Student: The target is the anti-adapter protein IraM from Enterobacteriaceae: MEWIVIDTVICSSSGITFSTVWNKIKLILWYQSDVFLPPGSTFTPINSGIIMNNKQIPLTIYNVTPFNKRFWYLIKNNKDCPGKSVKTKSICPNNQCMLTICPYGLYK
The starting design is an antibody Fv: VH: EVQLEESGPELVKPGASVKISCKASGYDAALYNYNWLRQKPGQGLEWIGWVISYYTSYNEKFKDKATLTADTSSSIVYMHLSSLTSDDNAVYFCTRRIPQRGLAYWGEGTLLTVSS VL: DILMTQTPLSLPVSLGDQASISCRSSQSLLFFNGTNKLEWYLQKPGQSPTLLIYKASNRASGVPDRFSGSGSGTDFTLKISRVEAEDLGVYYCFQSVRAPYTFGAGTKLEVK

Predicted starting complex, target first:
């Protein structure tokens, strides 16, 4: 049940954090930027978050998606979701993020 | 319980720079979200930005004034303020967000006075 | 930027009265997961702010139940059912849904 954090990226404008994690399969966790999960760290998932270094750490998980290399490349190289418009009002920018949940924390 | 210890009051000359520190109890400064705020005398609160590890978000108003960093080895976060003028006279707060909640841990504030 | 408008800016009360403070945002603070990213803070004279309410209506640890928050979207209210002397100070609403995060201008709660 132990997962390894491979990489972590924070979308600074929305405060949504993405971590690529691995345990036999490679997933992307989307969560609230209250906590940073360093690359190389290991954790065990629990109902309210994770256990890391024998500590329970609350984690608000927004989504869990399969790893996508194109999505990860765009997030990592831009700090923000690809296709973000800084002038977008209360509605999420178009579907350039290729995801069901808006990485900016707006309505779709 | 988390306690945040800010560095003491600063008296500096115009044009100088200052580095304000915020030491968190424990070893986890780089793991949590730290925010910096400004309060000018008799005025309200302004958000400067946040830092978590090597990631930052800045209020555009402060992007050329403030630089936020976290020292992962020492549990200290820093705010560097540059090119100081009397307009920067204020109390500066560091505060830590509790996951799933709000800004629950606060430093006592650092008074910055830029002498003319 | 999301503008946070508090009313009133000054609220004189007699101790024991109910107090009500309004906060209106220029954009919705409702996040996609159904929570409002709206917080209330109290700053007593000479002190650091303290967290009273998070997610619009949840009391922070140690906050008396005479404090209640309500509202959703763009309109929020903080109520104090029976004002005590320790409640005097400046109240701020704060949004953390979209950077730059912004405070209201504050509401000073003071004795008549």
């Amino acid at each position: 049940m132990e997962w390894i954090v491979i990489d972590t990226v924070i979308c600074s404008s929305s405060g949504i954090t993405f971590s690529t994690v691995w345990n036999k399969i490679k997933l992307i966790l989307w969560y609230q930027s209250d906590v940073f999960l360093p690359p190389g760290s290991t954790f065990t998932p629990i109902n309210s978050g994770i256990i890391m270094n024998n500590k329970q750490i609350p984690l608000t998980i927004y989504n869990v998606t399969p790893f996508n290399k194109r999505f990860w490349y765009l997030i990592k190289n831009n700090k923000d979701c690809p296709g973000k418009s800084v002038k977008t009002k209360s509605i999420c920018p178009n579907n350039q993020c290729m995801l069901t949940i808006c990485p900016y924390g707006l309505y779709k | 319980e988390v306690q945040l210890e800010e560095s003491g009051p600063e008296l500096v000359k115009p044009g100088a720079s200052v580095k304000i520190s915020c030491k968190a109890s424990g070893y986890d400064a780089a793991l949590y979200n730290y925010n910096w705020l400004r309060q000018k005398p008799g005025q309200g609160l302004e958000w400067i930005g946040w830092v978590i590890s090597y990631y930052t978000s800045y209020n555009e108003k402060f992007k050329d004034k403030a630089t936020l960093t976290a020292d992962t080895s020492s549990s200290i976060v820093y705010m560097h303020l540059s090119s100081l003028t009397s307009d920067d006279n204020a109390v500066y707060f560091c505060t830590r967000r509790i996951p799933q909640r709000g800004l629950a841990y606060w430093g006592e504030g650092t008074l910055l006075t830029v002498s003319s | 930027d999301i503008l946070m408008t508090q009313t009133p800016l000054s609220l004189p009360v007699s101790l024991g009265d109910q107090a009500s403070i309004s906060c209106r945002s220029s954009q919705s603070l409702l996040f996609f997961n159904g929570t409002n990213k709206l917080e209330w803070y109290l700053q007593k004279p000479g002190q650091s702010p303290t967290l009273l309410i998070y997610k619009a209506s949840n009391r922070a640890s140690g906050v008396p139940d005479r404090f209640s928050g309500s509202g959703s979207g763009t309109d929020f209210t903080l109520k104090i059912s029976r004002v005590e002397a320790e409640d005097l100070g400046v109240y701020y609403c704060f949004q953390s849904v979209r950077a730059p995060y912004t405070f209201g201008a504050g509401t000073k709660l003071e004795v008549k």
How does it sit?

Tutor: All structures and binding effects here are computed predictions, so experiments might show something different. Numbering is sequential along each chain. Binder residues are marked heavy or light, and unmarked residues are IraM's.

The heavy chain surrounds the target loop containing D34, V35 and F36. Heavy L31 and N33 form backbone hydrogen bonds with that loop, heavy positions 52 to 55 in CDR-H2 gather around the target's F36, and CDR-H3 reaches D34, P58 and T60. Light F31 and F32 rest against the target's Y62.

Student: True or false: the heavy I52→K/P99→L mutant and the starting design bind about equally?

Tutor: False; the mutant is predicted to bind better and becomes the incumbent, the design we build on. Heavy K52 keeps isoleucine's packing against I10, V35 and F36 and adds a hydrogen bond to the S33 backbone. Heavy L99 trades V35 and P58 for Q32, S33 and a backbone hydrogen bond to D34. The pose shifts, and heavy N33 loses its bonds to the loop. Either substitution could supply the gain.

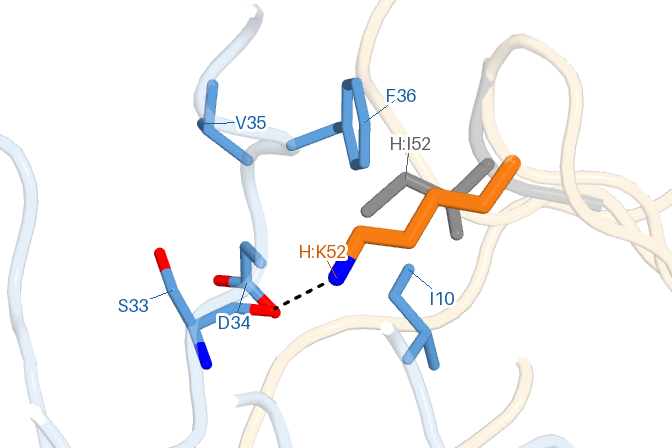
Heavy I52→K beside I10 and S33 to F36, with the old side chain gray, the new one orange and target residues blue. These views use one predicted model apiece and draw its polar contacts as dashes; the text follows the consensus of the predictions, so the two can differ.

Student: I'm worried heavy W50→S might wreck binding. Should I be?

Tutor: Binding is predicted to worsen, so tryptophan stays. Its broad ring lies against I10 and S12, whereas serine makes no lasting contact, probably because it is too short. The backbone hydrogen bond between heavy T56 and the target's S12 also disappears.

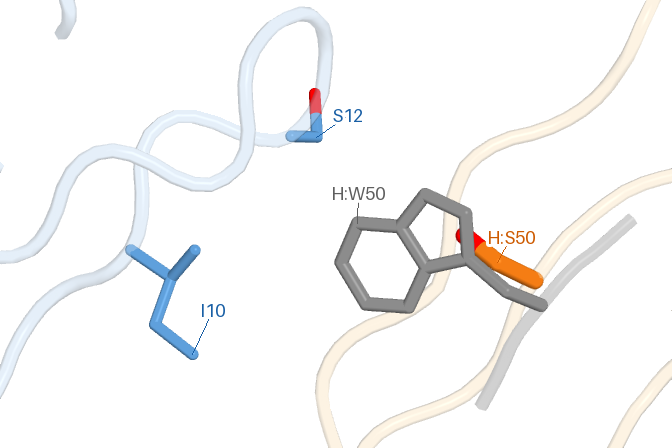
Heavy W50→S beside I10 and S12.

Student: Should I expect heavy Y32→L to boost binding?

Tutor: No, expect little change, and the incumbent stands. Leucine preserves the packing against D34 and V35 but cannot make tyrosine's hydrogen bond to K55, suggesting that bond is dispensable. Elsewhere, light F32 gains contact with G105, and heavy T56 loses its bond to S12.

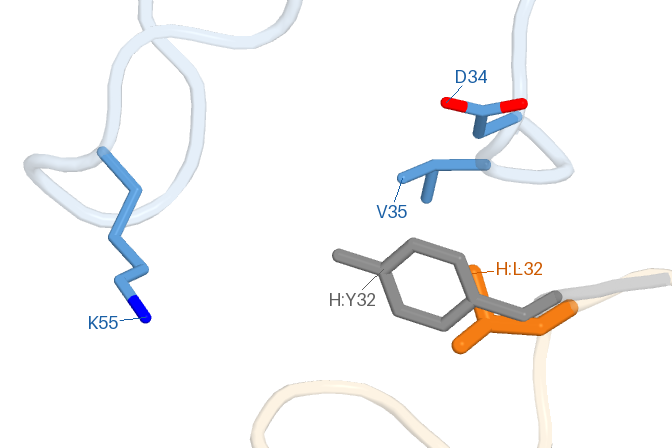
Heavy Y32→L beside D34, V35 and K55.

Student: Before I order heavy L31→V/Y32→F, does it hurt binding?

Tutor: Yes, predicted binding suffers badly, and the pair is dropped. Heavy L31 fits against V35, F36 and P38 and bonds backbone to backbone with F36; the shorter valine only grazes the loop. Heavy F32 retains D34 and V35 but loses the K55 bond. Since leucine at heavy 32 sheds that bond harmlessly, valine is the likelier culprit, though it isn't tested alone.

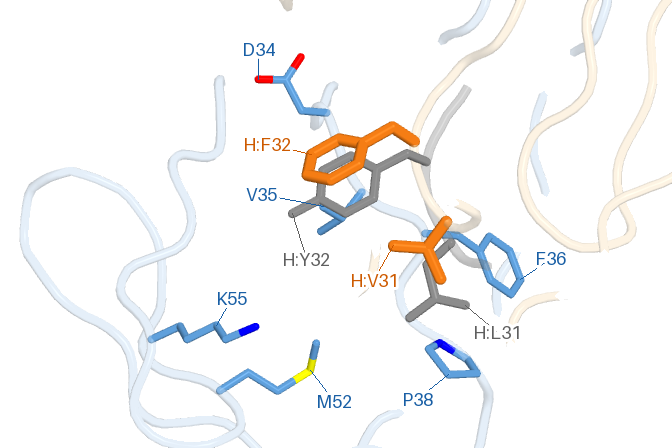
Heavy L31→V/Y32→F beside D34, V35, F36, P38 and K55.

Student: Would light F32→I tighten or loosen the grip?

Tutor: Neither, by prediction, so the incumbent stays. Phenylalanine lies against I16 and Y62, while isoleucine just brushes I16. That ring's packing apparently contributes little in this design.

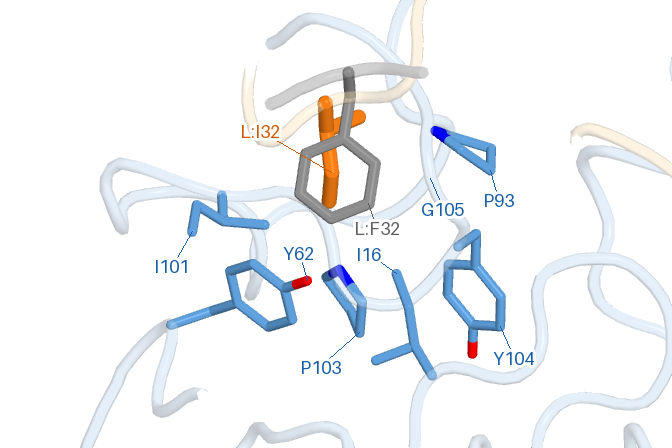
Light F32→I beside I16, Y62 and I101.

Student: What is the impact of heavy Y54→R/Y55→T on binding strength?

Tutor: Predicted strength decreases, so neither is kept. Heavy Y54 leans on F36, but arginine finds no stable partner. Heavy Y55 touches V9, I10 and F36 and hydrogen-bonds to the T8 backbone; threonine retains only I10. This mutant cannot tell us which change matters.

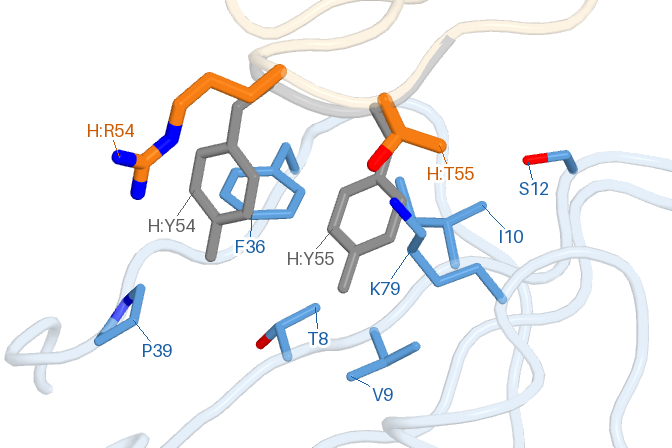
Heavy Y54→R/Y55→T beside T8, V9, I10 and F36.

Student: True or false: heavy K52→I/L99→G and the incumbent bind about equally?

Tutor: False; modelled binding is worse, and the incumbent holds. Isoleucine gives up lysine's S33 bond and I10 contact. Glycine makes backbone hydrogen bonds to Q32 and D34 but has no side chain to replace leucine's packing. Heavy N33 regains its bonds to the loop, apparently without making up the difference.

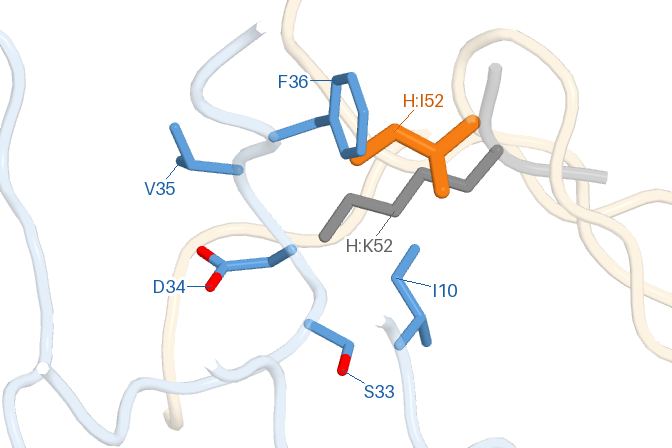
Heavy K52→I beside I10 and S33 to F36.

Student: Should I worry that heavy N33→K/Y54→F might wreck binding?

Tutor: Yes, binding is predicted to worsen sharply, and both are discarded. In the incumbent, heavy N33 skims D34 and heavy Y54 meets F36. The mutant cannot be placed reliably on IraM, so there are no new contacts to explain the decline.

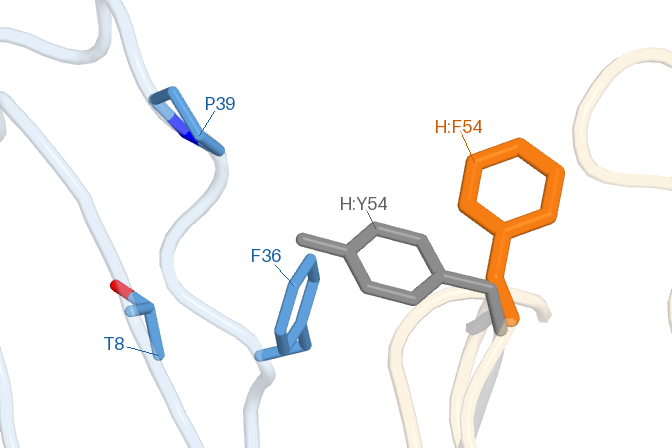
Heavy Y54→F beside T8, F36 and P39.

Student: Can I expect a boost from heavy S53→G/Q100→H?

Tutor: Yes, a boost is predicted, making this the new incumbent. Glutamine at heavy 100 only brushes Q32, T60 and Y62, whereas histidine hydrogen-bonds to T60. Glycine relinquishes most of serine's F36 contact, but its flexibility may help CDR-H2 settle. Heavy D28 also gains a bond to N53 and heavy L99 reaches P58, while heavy T56 loses its S12 bond. The credit cannot be divided between the substitutions.

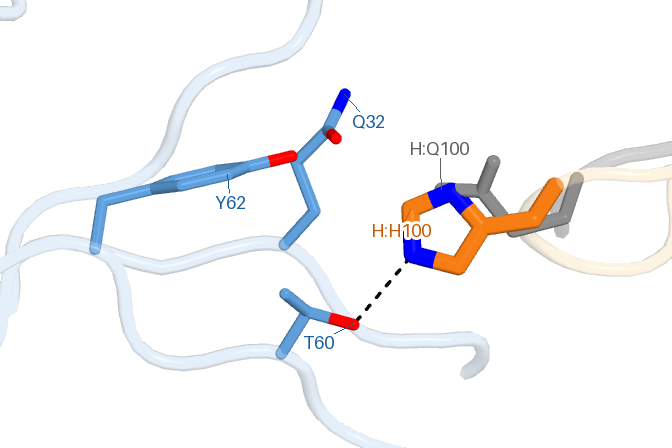
Heavy Q100→H beside Q32, T60 and Y62.

Student: Before heavy K52→I/light V97→L goes on the order sheet, does it hurt binding?

Tutor: Yes, computed binding suffers greatly, so neither carries forward. Isoleucine keeps I10 and F36 but loses V35 and the S33 bond, and heavy L99 loses packing against D34 and P58. Light 97 hardly reaches S13 with either side chain. That points toward the missing lysine without proving it responsible.

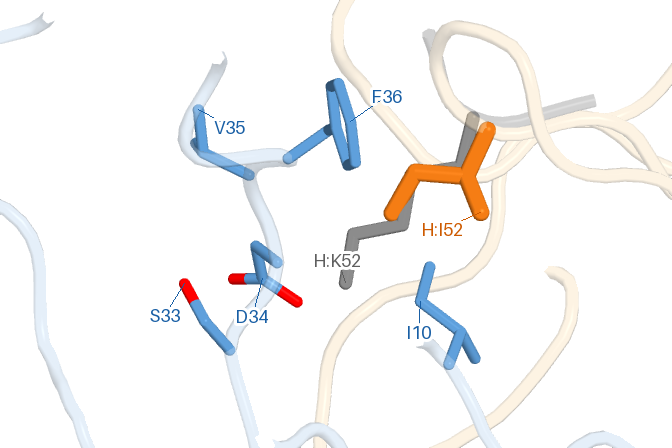
Heavy K52→I beside I10, S33, V35 and F36.

Student: Would heavy Y55→S tighten or loosen the grip?

Tutor: Tighten it, the prediction says, and this becomes the incumbent. Serine keeps only I10, surrendering V9, F36 and the T8 bond. Meanwhile heavy H100 settles against T60 and light A99 gains a backbone hydrogen bond to S13, though heavy L99 leaves P58. The local losses don't explain the gain; perhaps a smaller residue lets the Fv seat better elsewhere.

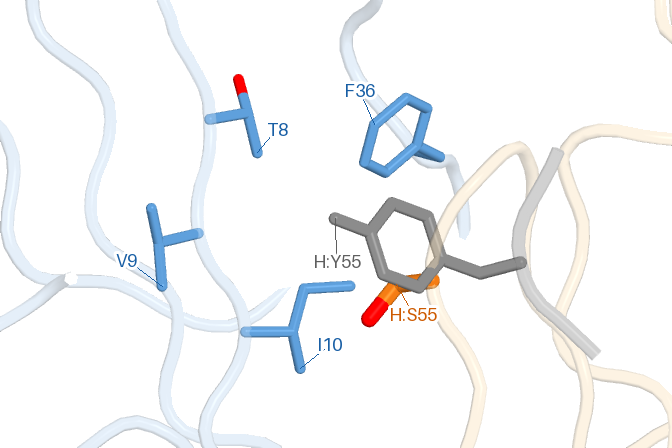
Heavy Y55→S beside T8, V9, I10 and F36.

Student: How does heavy Y54→K affect binding strength?

Tutor: Predicted strength is essentially unaffected, and tyrosine stays. Its ring covers F36 and P39, while lysine merely grazes F36, so this aromatic contact seems optional here.

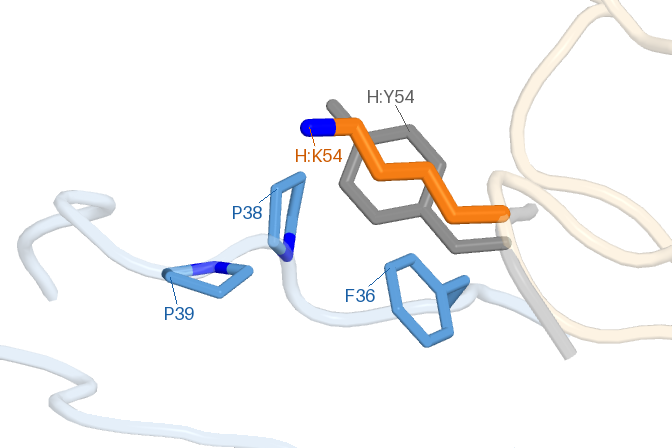
Heavy Y54→K beside F36, P38 and P39.

Student: True or false: light F32→R/A99→G binds about as well as the incumbent?

Tutor: False; it is predicted to bind worse and is set aside. Arginine retains I101 but loses phenylalanine's contacts with I16 and Y62. Glycine keeps a backbone bond to S13 without alanine's packing, and light Y101 loses its own S13 bond. A charge on a hydrophobic patch, a looser fit around S13, or both could be responsible.

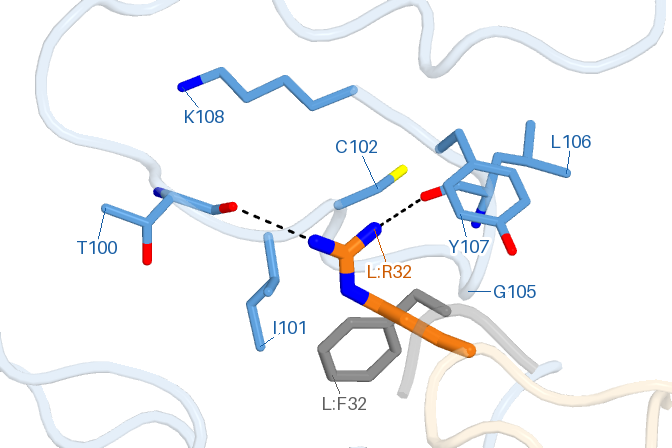
Light F32→R beside I101, G105 and Y107.

Student: I'm worried about heavy Y27→W/G53→S. Should I be?

Tutor: Yes, binding is predicted to weaken, so the incumbent remains. Tryptophan fails to hold tyrosine's contact with N53. Serine restores packing against F36, yet heavy L31 loses P38. Either substitution might unsettle CDR-H1.

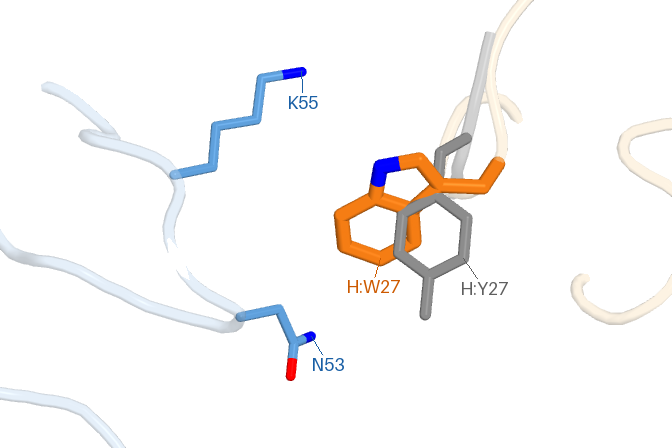
Heavy Y27→W beside N53 and K55.

Student: Should I expect heavy G53→I/light F31→L to boost binding?

Tutor: No, expect a steep decline; neither is adopted. In the incumbent, heavy G53 sits at the edge of F36, and light F31 lies against S14, I16 and G105. The mutant has no trustworthy placement, so crowding by isoleucine and loss of the ring's packing are only guesses.

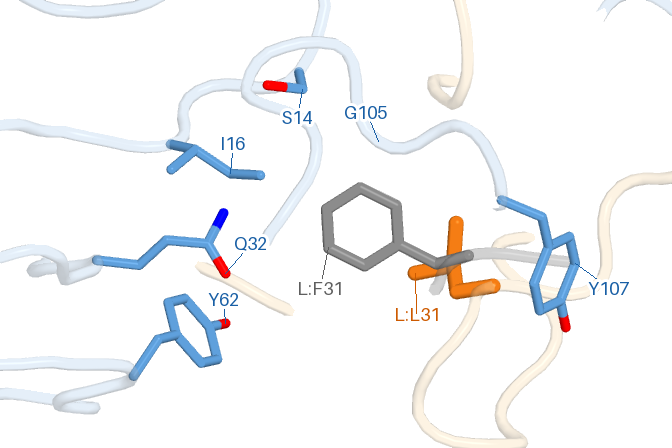
Light F31→L, overlaid on the incumbent's pose, beside S14, I16 and G105.

Student: Before I order heavy G53→R, does it hurt binding?

Tutor: Yes, predicted binding suffers severely, and glycine stays. Arginine makes fuller contact with F36 than glycine does, but heavy L31 again loses P38. This substitution comes alone, so it owns the decline. Its bulk, charge or reduced backbone freedom may disturb the neighbouring loop's fit.

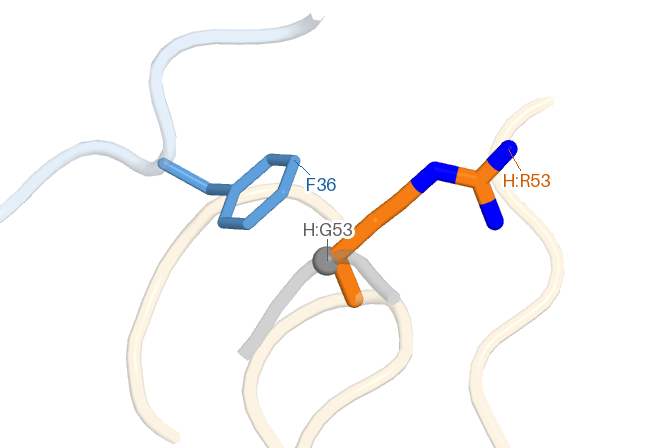
Heavy G53→R beside F36.

Student: Which design is best overall?

Tutor: The one carrying heavy I52→K/S53→G/Y55→S/P99→L/Q100→H. It is predicted to bind far better than the start, with a confidently modelled interface. Its sequence is: VH: EVQLEESGPELVKPGASVKISCKASGYDAALYNYNWLRQKPGQGLEWIGWVKGYSTSYNEKFKDKATLTADTSSSIVYMHLSSLTSDDNAVYFCTRRILHRGLAYWGEGTLLTVSS VL: DILMTQTPLSLPVSLGDQASISCRSSQSLLFFNGTNKLEWYLQKPGQSPTLLIYKASNRASGVPDRFSGSGSGTDFTLKISRVEAEDLGVYYCFQSVRAPYTFGAGTKLEVK

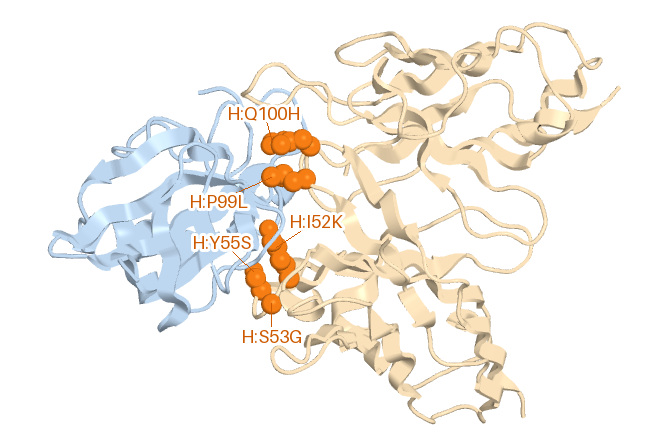
The final complex, with IraM pale blue, the binder pale orange and side chains that differ from the start as orange spheres.

Student: So what does IraM want from a binder?

Tutor: The predictions favor hydrophobic packing around I10, V35, F36 and P38, combined with hydrogen bonds to the target's backbone. That means tryptophan at heavy 50 and probably leucine at heavy 31 and lysine at heavy 52, whose carbon chain packs while its amine can bond to S33. Heavy L99 and H100 extend the interface to the target's Q32 and T60, though neither is tested alone. Light F31 covers I16, while light A99 and Y101 hold the target's S13.

They also favor small residues in CDR-H2: glycine at heavy 53 and serine at heavy 55. There is room for leucine at heavy 32, lysine at heavy 54 or isoleucine at light 32. Avoid bulk at heavy 53 and shrinking heavy 50, and be wary of positive charges at heavy 33 and light 32, although those appear only in paired substitutions. Extra contact with F36 does not by itself improve predicted binding, so judge each side chain by how the whole interface fits around it.